Scientist: The surface this nanobody covers is a patch of strands, loops and short helical stretches on an H-type lectin domain-containing protein from Paracoccaceae.

The target sequence is: MQKIRSNLIGIDEGSFTLFSHYDTGGKMWNGSGPREVKRLITFSEPFASPPSVHVAITLWDVNHSRNKRVDYRTDAITTTDFSVIFRTWSDTKIALVRMSWRAIGEVPDPDNIWILSD

The starting nanobody is: QVQLVESGGGLVQAGGSLRLSCAASGFTGIILETHWYRQAPGKEREWVAAISAILGTTHYADSVKGRFTISRDNAKNTVYLQMNSLKPEDTAVYYCNVEEELRDGSIRNYWGQGTQVTVSA

Folding the sequences together gives this model.
Amino acid sequence: MQKIRSNLIGIDEGSFTLFSHYDTGGKMWNGSGPREVKRLITFSEPFASPPSVHVAITLWDVNHSRNKRVDYRTDAITTTDFSVIFRTWSDTKIALVRMSWRAIGEVPDPDNIWILSD
Amino acid sequence: QVQLVESGGGLVQAGGSLRLSCAASGFTGIILETHWYRQAPGKEREWVAAISAILGTTHYADSVKGRFTISRDNAKNTVYLQMNSLKPEDTAVYYCNVEEELRDGSIRNYWGQGTQVTVSA
Repeated sequence: MQKIRSNLIGIDEGSFTLFSHYDTGGKMWNGSGPREVKRLITFSEPFASPPSVHVAITLWDVNHSRNKRVDYRTDAITTTDFSVIFRTWSDTKIALVRMSWRAIGEVPDPDNIWILSD
Repeated sequence: QVQLVESGGGLVQAGGSLRLSCAASGFTGIILETHWYRQAPGKEREWVAAISAILGTTHYADSVKGRFTISRDNAKNTVYLQMNSLKPEDTAVYYCNVEEELRDGSIRNYWGQGTQVTVSA
């Protein structure tokens, strides 16, 4: 359990297209074996310490006749950004993935900085 | 203005080698991946290779694994495709494609005009 001691908690969120390879015939649709995509996501404002981040697939367009293999995770969560790494392998063919994310954590509080005097 | 300039195509005998170049300029957003595609007469465009700008990792279509190598020179903002052990079935127009992330999280694709590769038997 992550515990946050702060007068000001920030929530940042967004959505993005991780890849779109059906129309182009790109690697996730036409490739085989181990394949991955990495995306860097920058927060709209810095957190005071690395936030808790959750990501989810919101659209997944897959080939109907191939095995479905998906493994994704967050990586390198900092005060300014994080990464998503998405992997597939073997015969899996994926046309399109869209994801959403949410970050929750302590943000700088300019009023709290002034509390240090009596 | 975005520009992709392919070069390095030509005529080569089977078993020979060519190196294609894709020089990119004018991008204002984040470059995600660069791809090479090819299209032979009367056929659909075929994906050949990809390189991630962030990871530097590479991926290849099965038909070219072990023969082709994609690479990137960050100083020149140029992506290369080294094509070795060329076969007549590699004959095609080769296209560079760059994926750019837009502010709204969508992906825009840019295509070069293509460079002809012809492999004689």

Numbering runs sequentially along each chain, without an antibody scheme. What meets what?

Colleague: The binder's CDR3 lies against target Thr17, Phe19, His21 and Arg39, and CDR2 against Arg35, Glu36 and Lys38. CDR1 reaches Lys27 and Arg39, while the framework covers Thr24 through Ser32. All structures and binding changes here are computed, with none confirmed by measurement.

Scientist: Does Asp104→Asn in CDR3 strengthen binding?

Colleague: No, predicted binding gets much weaker. Asp104 only grazes target Ser15, yet the variant has no reliable placement. Asparagine keeps the size and removes the charge, so charge may matter, though the contacts don't show why.

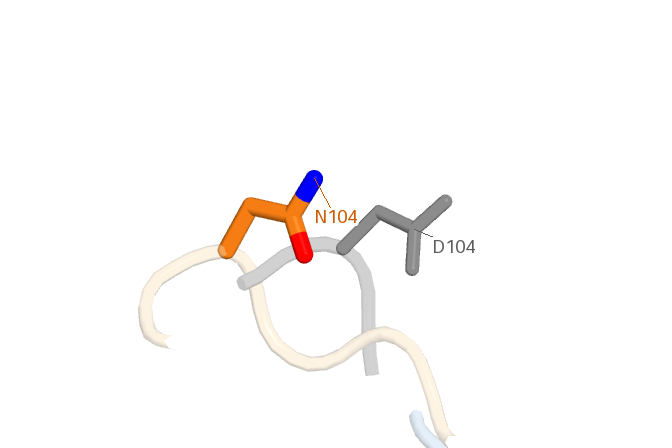
Asp104→Asn on the earlier pose, with old side chains gray, new ones orange and target residues blue, though none is near enough to draw here. These views use one predicted model apiece and draw its polar contacts as dashes; the discussion ignores those that don't recur across predictions.

Scientist: Would Asp104→Asn together with its CDR3 neighbor Ser106→Thr hurt the binder's grip?

Colleague: Yes, it is expected to weaken it greatly. Ser106 just brushes target Thr17, and again no dependable pose emerges. Asn104 does this alone, so we learn little about threonine.

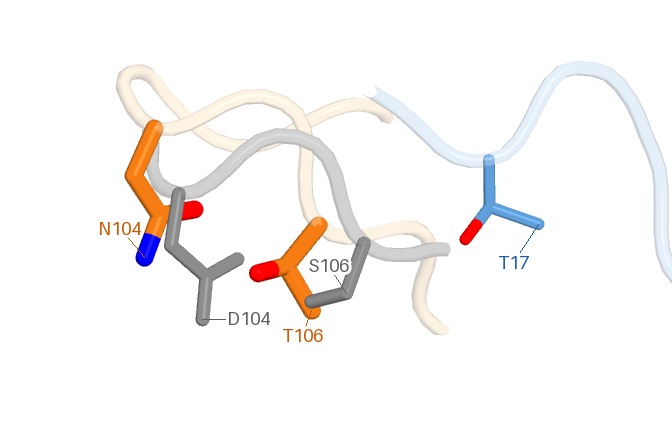
Asp104→Asn and Ser106→Thr on the earlier pose, with target Thr17.

Scientist: Hypothetically, would Leu32→Ala in CDR1 with Ile54→Val in CDR2 make binding worse or better?

Colleague: Worse, by prediction. Leu32 rests against target Arg39 and Ile54 against Lys38. Both edits trim carbon from side chains that meet these long basic residues, but the resulting pose is uncertain and neither edit can be singled out.

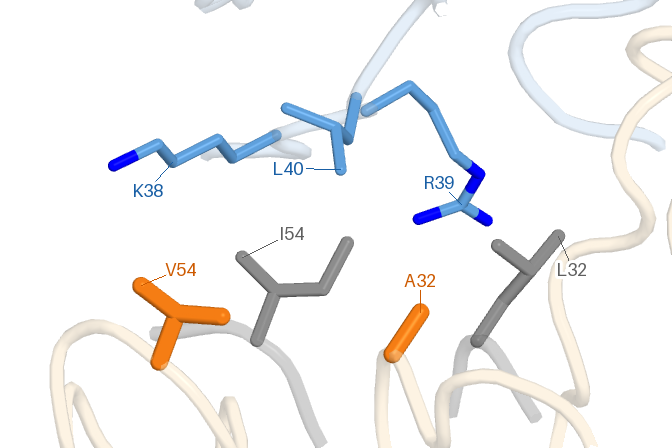
Leu32→Ala and Ile54→Val with target Lys38, Arg39 and Leu40.

Scientist: Would ordering Glu33→Trp in CDR1 with Asp104→Leu give me a better binder?

Colleague: No, a far worse one is predicted, with no trustworthy pose. Glu33 forms a salt bridge with target Lys27, which tryptophan cannot replace. Asp104 also loses its charge, so either edit could be responsible.

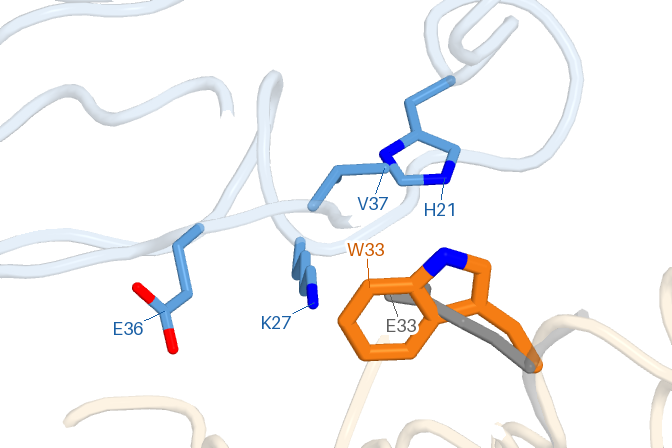
Glu33→Trp on the earlier pose, with target His21, Lys27, Glu36 and Val37.

Scientist: Can you tell me whether binding gets worse or better with Ile107→Phe and Asn109→Ile, both in CDR3?

Colleague: Much worse, the predictions say. Ile107 nestles against target Thr17 and Phe19, while Asn109 skims Thr24. The variant finds no convincing position. A rigid ring might not fit where isoleucine does, but the edits aren't separated.

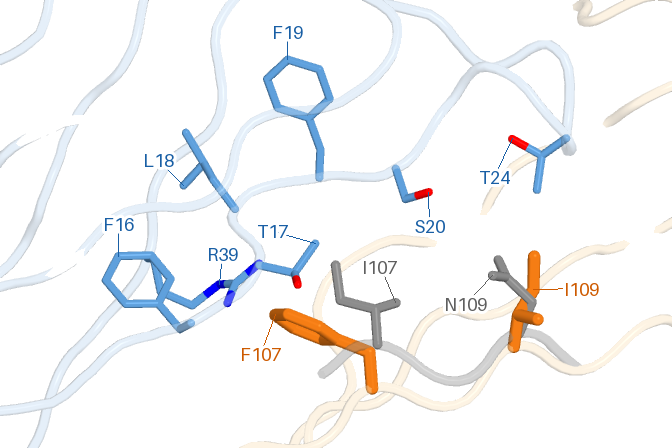
Ile107→Phe and Asn109→Ile on the earlier pose, with target residues including Thr17, Phe19 and Thr24.

Scientist: Would Glu33→Arg be preferred over the working design?

Colleague: No, the working design is predicted to bind far better. The variant can't be placed reliably. It puts a positive charge where glutamate pairs with target Lys27, so attraction presumably becomes repulsion, with added bulk besides.

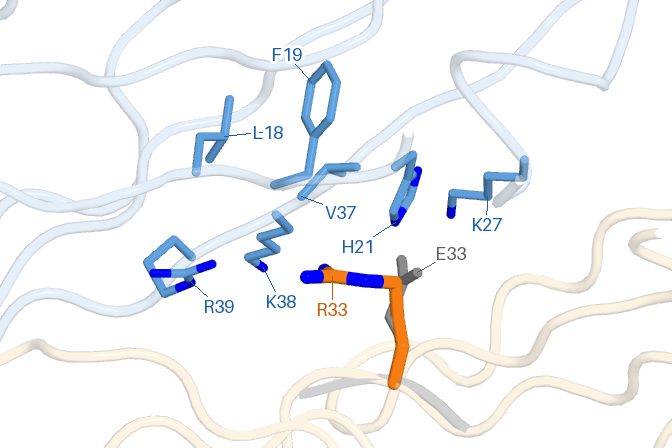
Glu33→Arg on the earlier pose, with target residues including His21, Lys27 and Arg39.

Scientist: Does Leu55→Arg in CDR2 strengthen binding?

Colleague: No, computed binding gets much weaker. Leu55 lies across target Glu36 and Lys38. Arginine could in principle pair with the glutamate, but no credible pose results, perhaps because the lysine repels it.

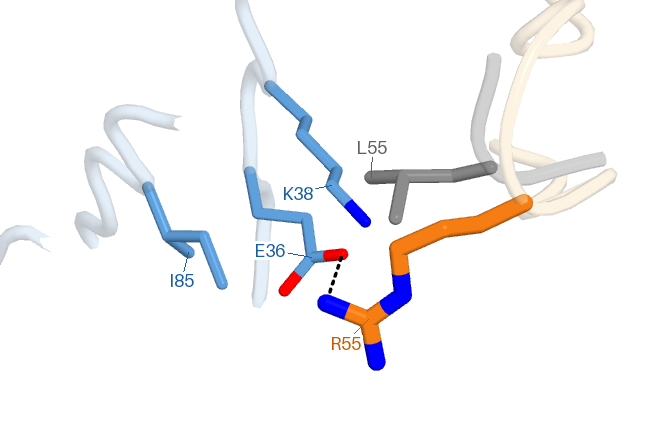
Leu55→Arg with target Glu36, Lys38 and Ile85.

Scientist: Would Leu32→Phe hurt the grip?

Colleague: Yes, the modelled grip weakens sharply. Leucine's contact with target Arg39 gives way to an unresolved pose. Aromatic rings can stack on arginine, but there may be no room for one at this position.

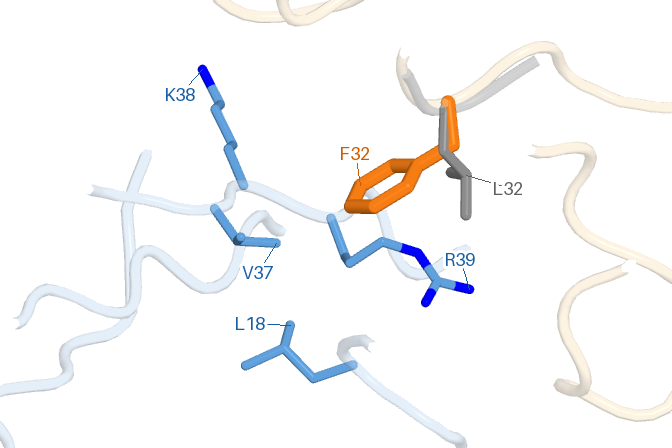
Leu32→Phe with target Leu18, Val37, Lys38 and Arg39.

Scientist: Hypothetically, would Ala50→Val in CDR2 make binding worse or better?

Colleague: Far worse in the prediction, with no settled placement. Ala50 sits just within reach of target Lys27. A branched side chain may crowd that lysine, which also meets binder Glu33, Trp47 and His59.

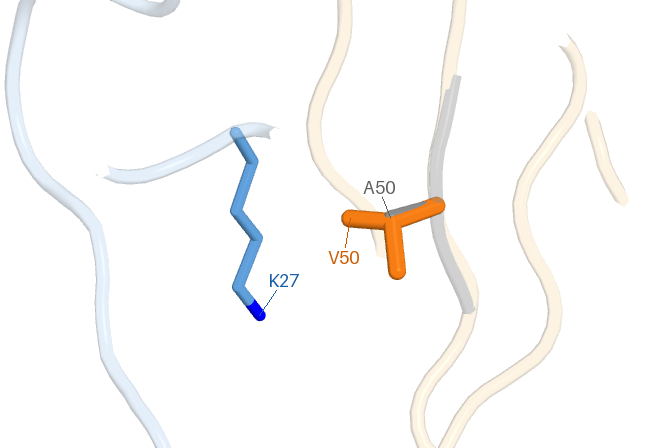
Ala50→Val on the earlier pose, with target Lys27.

Scientist: Would ordering Gly105→Thr with Ser106→Asn in CDR3 give me a better binder?

Colleague: No, a roughly equivalent one is expected. Thr105 keeps glycine's backbone pairing with target Thr17, leans on Ser15 and Phe16, and hydrogen-bonds to the Ser15 backbone. Asn106 turns a slight contact with Thr17 into hydrogen bonds with Thr17 and Arg98. However, binder Tyr37 stops resting on target Gly26. Extra polar contacts may only repay the cost of displacing water. The starting sequence remains the working design.

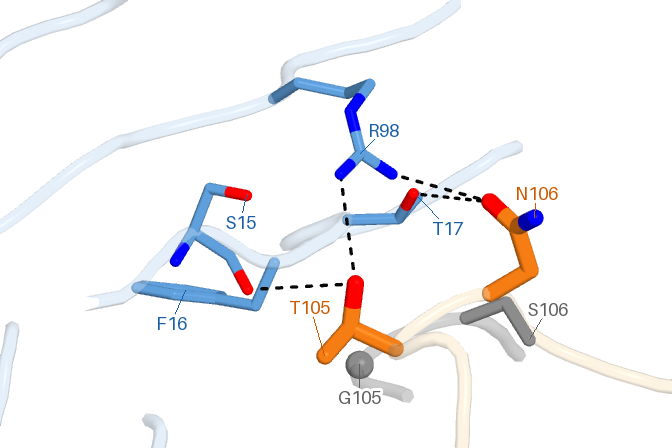
Gly105→Thr and Ser106→Asn with target Ser15, Phe16, Thr17 and Arg98.

Scientist: Does binding get worse or better with Leu32→Gly?

Colleague: Better, according to the prediction. Position 32 gives up its contact with target Arg39 and makes no lasting replacement, but the backbones of binder Leu102 and Gly105 now hydrogen-bond to that arginine. Removing the side chain plausibly lets Arg39 settle against CDR3. The earlier alanine may leave too little room or flexibility, or its partner edit may mask a benefit. Gly32 joins the working design.

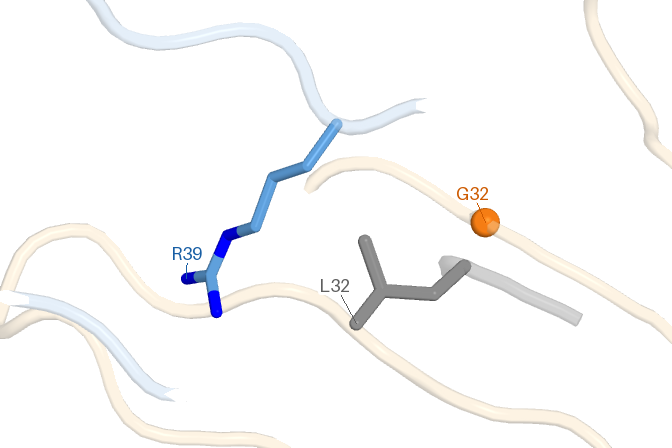
Leu32→Gly with target Arg39.

Scientist: Would Glu33→Asp with Ile107→Phe be preferred over this working design?

Colleague: No, the working design binds far better in the modelling, and the variant's position is unclear. Aspartate keeps the charge but may be too short to reach target Lys27, while phenylalanine replaces the isoleucine resting on Thr17. Both designs containing Phe107 fare badly, though neither isolates it.

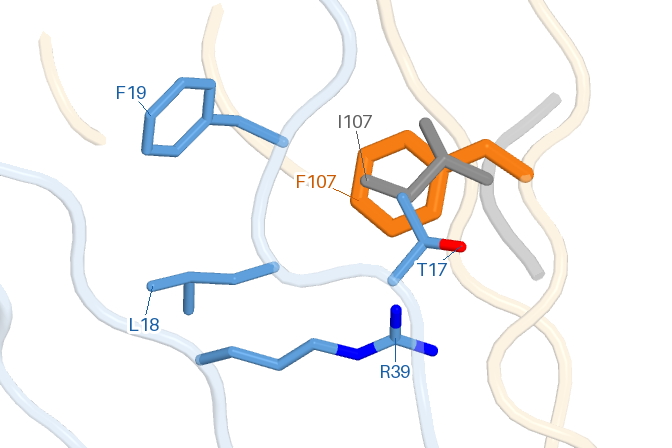
Ile107→Phe on the earlier pose, with target Thr17, Leu18, Phe19 and Arg39.

Scientist: Does His35→Tyr in CDR1 with Arg103→Tyr in CDR3 strengthen binding?

Colleague: No, predicted binding drops steeply, and no pose is dependable. His35 sits against target Lys27, whereas Arg103 hardly reaches Thr42. A larger ring could crowd the lysine, though the CDR3 edit may contribute.

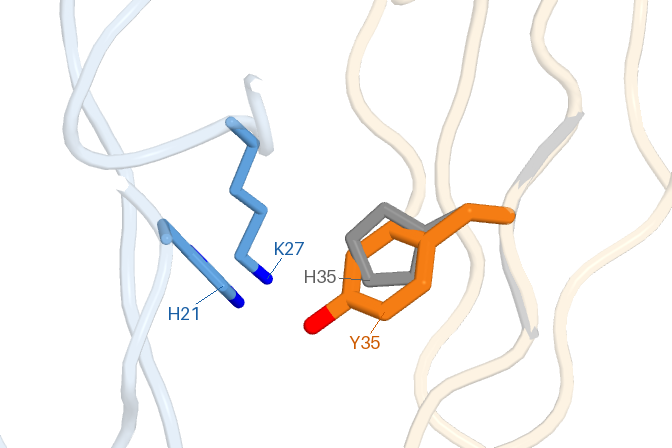
His35→Tyr on the earlier pose, with target His21 and Lys27.

Scientist: Would Glu101→Phe with Leu102→Val in CDR3 hurt the grip?

Colleague: No, it is predicted to improve it greatly. Glu101 touches target Arg39, though in the working design it lacks its original salt bridge. Phe101 keeps that contact, and Val102 keeps the backbone hydrogen bond to Arg39. Elsewhere, binder His35 closes onto target Gly26, Ala50 onto Lys27 and Thr57 onto Glu36. An aromatic face may suit arginine's flat, charged end, but the gain belongs to the pair. Both edits enter the working design.

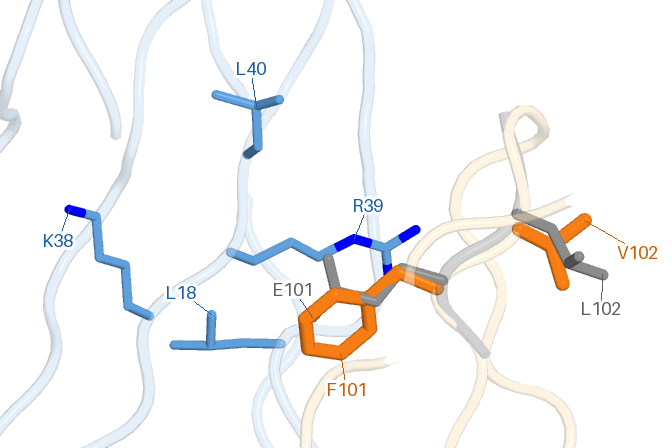
Glu101→Phe and Leu102→Val with target Leu18, Lys38, Arg39 and Leu40.

Scientist: Hypothetically, would Leu55→Arg with the reversion Phe101→Glu make binding worse or better?

Colleague: Much worse, as computed. Glu101 regains its salt bridge with target Arg39. Arg55 forms another with Asp75, but leaves Glu36 and sits near the like charges of Lys38 and Arg73. Binder His59 gains hydrogen bonds, while Ile30 loses target Leu40 and His35 loses Gly26 and Lys27. Repulsion would fit the earlier Arg55 result, although losing the ring may also cost.

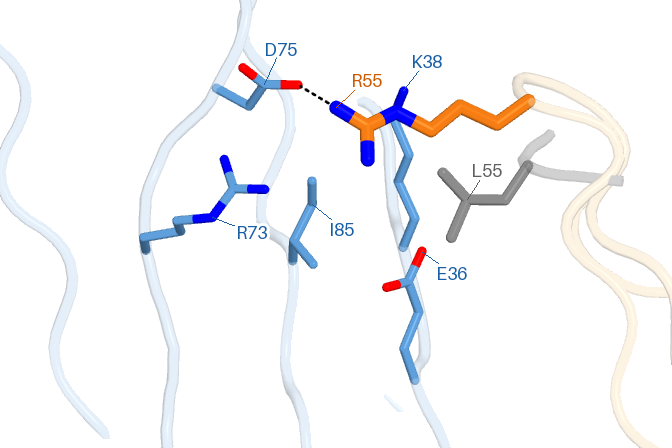
Leu55→Arg with target Glu36, Lys38, Arg73, Asp75 and Ile85.

Scientist: Would ordering Asp104→Gln give me a better binder?

Colleague: No, a worse one is predicted. Like aspartate, glutamine only grazes target Ser15, and binder Tyr37 loses its hydrogen bond to the Gly26 backbone. Every neutral replacement here is in a poorer design, so the acid may help shape CDR3 or attract this basic patch from a distance.

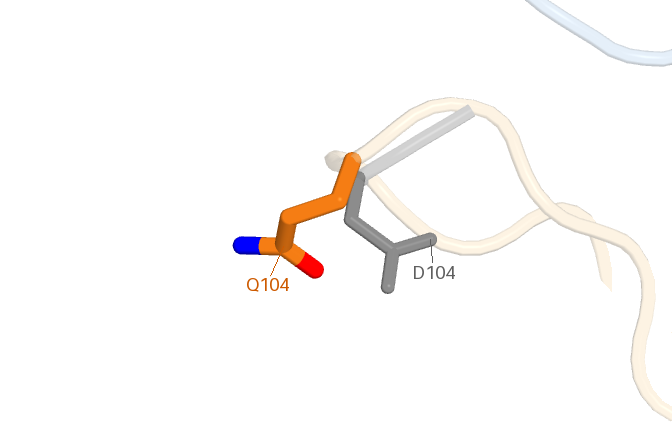
Asp104→Gln, with no target residue close enough to draw.

Scientist: Can you tell me whether binding gets worse or better with Ile30→Leu in CDR1 plus Phe101→Glu?

Colleague: Much worse, going by the prediction. Leu30 scarcely reaches target Leu40, which isoleucine rests against. Glu101 restores the Arg39 salt bridge, and binder His59 and Asp62 gain hydrogen bonds, but His35, Trp47 and Ala50 lose contact with target Gly26, Asn30 and Lys27, respectively. Both reversions suggest the ring serves better than the salt bridge, though each comes with another edit.

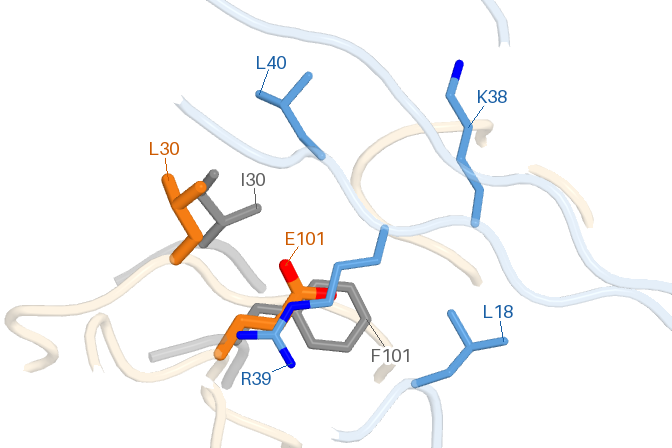
Ile30→Leu and Phe101→Glu with target Leu18, Lys38, Arg39 and Leu40.

Scientist: Would Leu55→Tyr with Thr57→Asn in CDR2 be preferred over the working design?

Colleague: No, neither is expected to bind appreciably better. Tyr55 leaves target Glu36, lies against Lys38, Arg39 and Ser83, and hydrogen-bonds to Ser83 and the Leu40 backbone. Asn57 trades threonine's hydrogen bond with Glu36 for contact with Lys38. Binder Ile54 and His59 gain contacts while Ile30 and His35 lose theirs, so the changes seem to cancel. The working design stays.

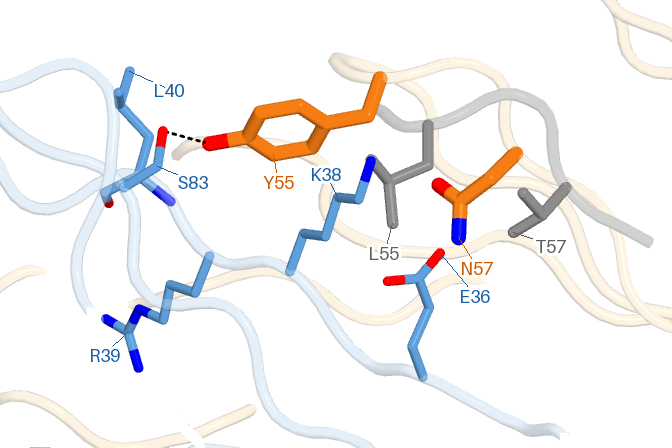
Leu55→Tyr and Thr57→Asn with target Glu36, Lys38, Arg39, Leu40 and Ser83.

Scientist: Which design is best overall?

Colleague: The one carrying Leu32→Gly, Glu101→Phe and Leu102→Val, which is predicted to bind far better than the start, with a confidently modelled interface.

Its sequence is: QVQLVESGGGLVQAGGSLRLSCAASGFTGIIGETHWYRQAPGKEREWVAAISAILGTTHYADSVKGRFTISRDNAKNTVYLQMNSLKPEDTAVYYCNVEEFVRDGSIRNYWGQGTQVTVSA

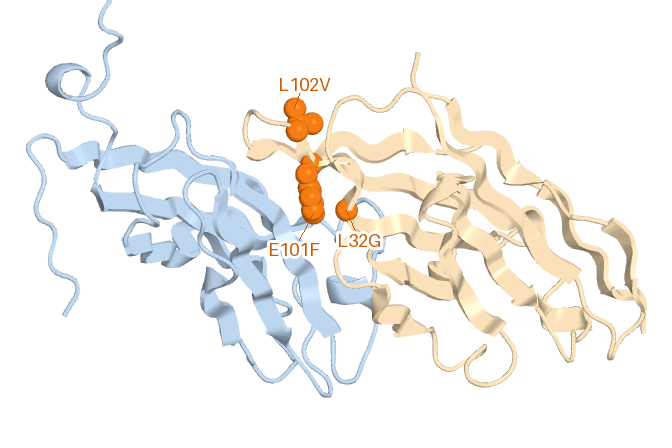
The whole final complex, with the target pale blue, the binder pale orange and side chains that differ from the start as orange spheres.

Scientist: So what does this target want from a binder?

Colleague: The predictions favor a close fit around two basic target residues. For Arg39, they favor binder Gly32, apparently leaving room for hydrogen bonds from the CDR3 backbone, and the combination of aromatic Phe101 with Val102. For Lys27, they favor acidic Glu33 and small Ala50, alongside His35, Trp47 and His59.

Around these, the favored design keeps aliphatic side chains: Ile30 on target Leu40, Ile54 and Leu55 on Lys38, and Ile107 on Thr17 and Phe19. Binder Thr57 hydrogen-bonds to target Glu36, Glu99 to His21 and Gly105 to the Thr17 backbone, while framework Tyr37 and Trp111 cover the Thr24 loop.

The predictions disfavor arginine at binder positions 33 and 55, added bulk at 32 and 50, and removing the charge at 104. Larger rings at 35 and 107 are suspect, though seen only alongside other edits. Additional hydrogen bonds or salt bridges bring no predicted gain in the designs that give up close contacts elsewhere.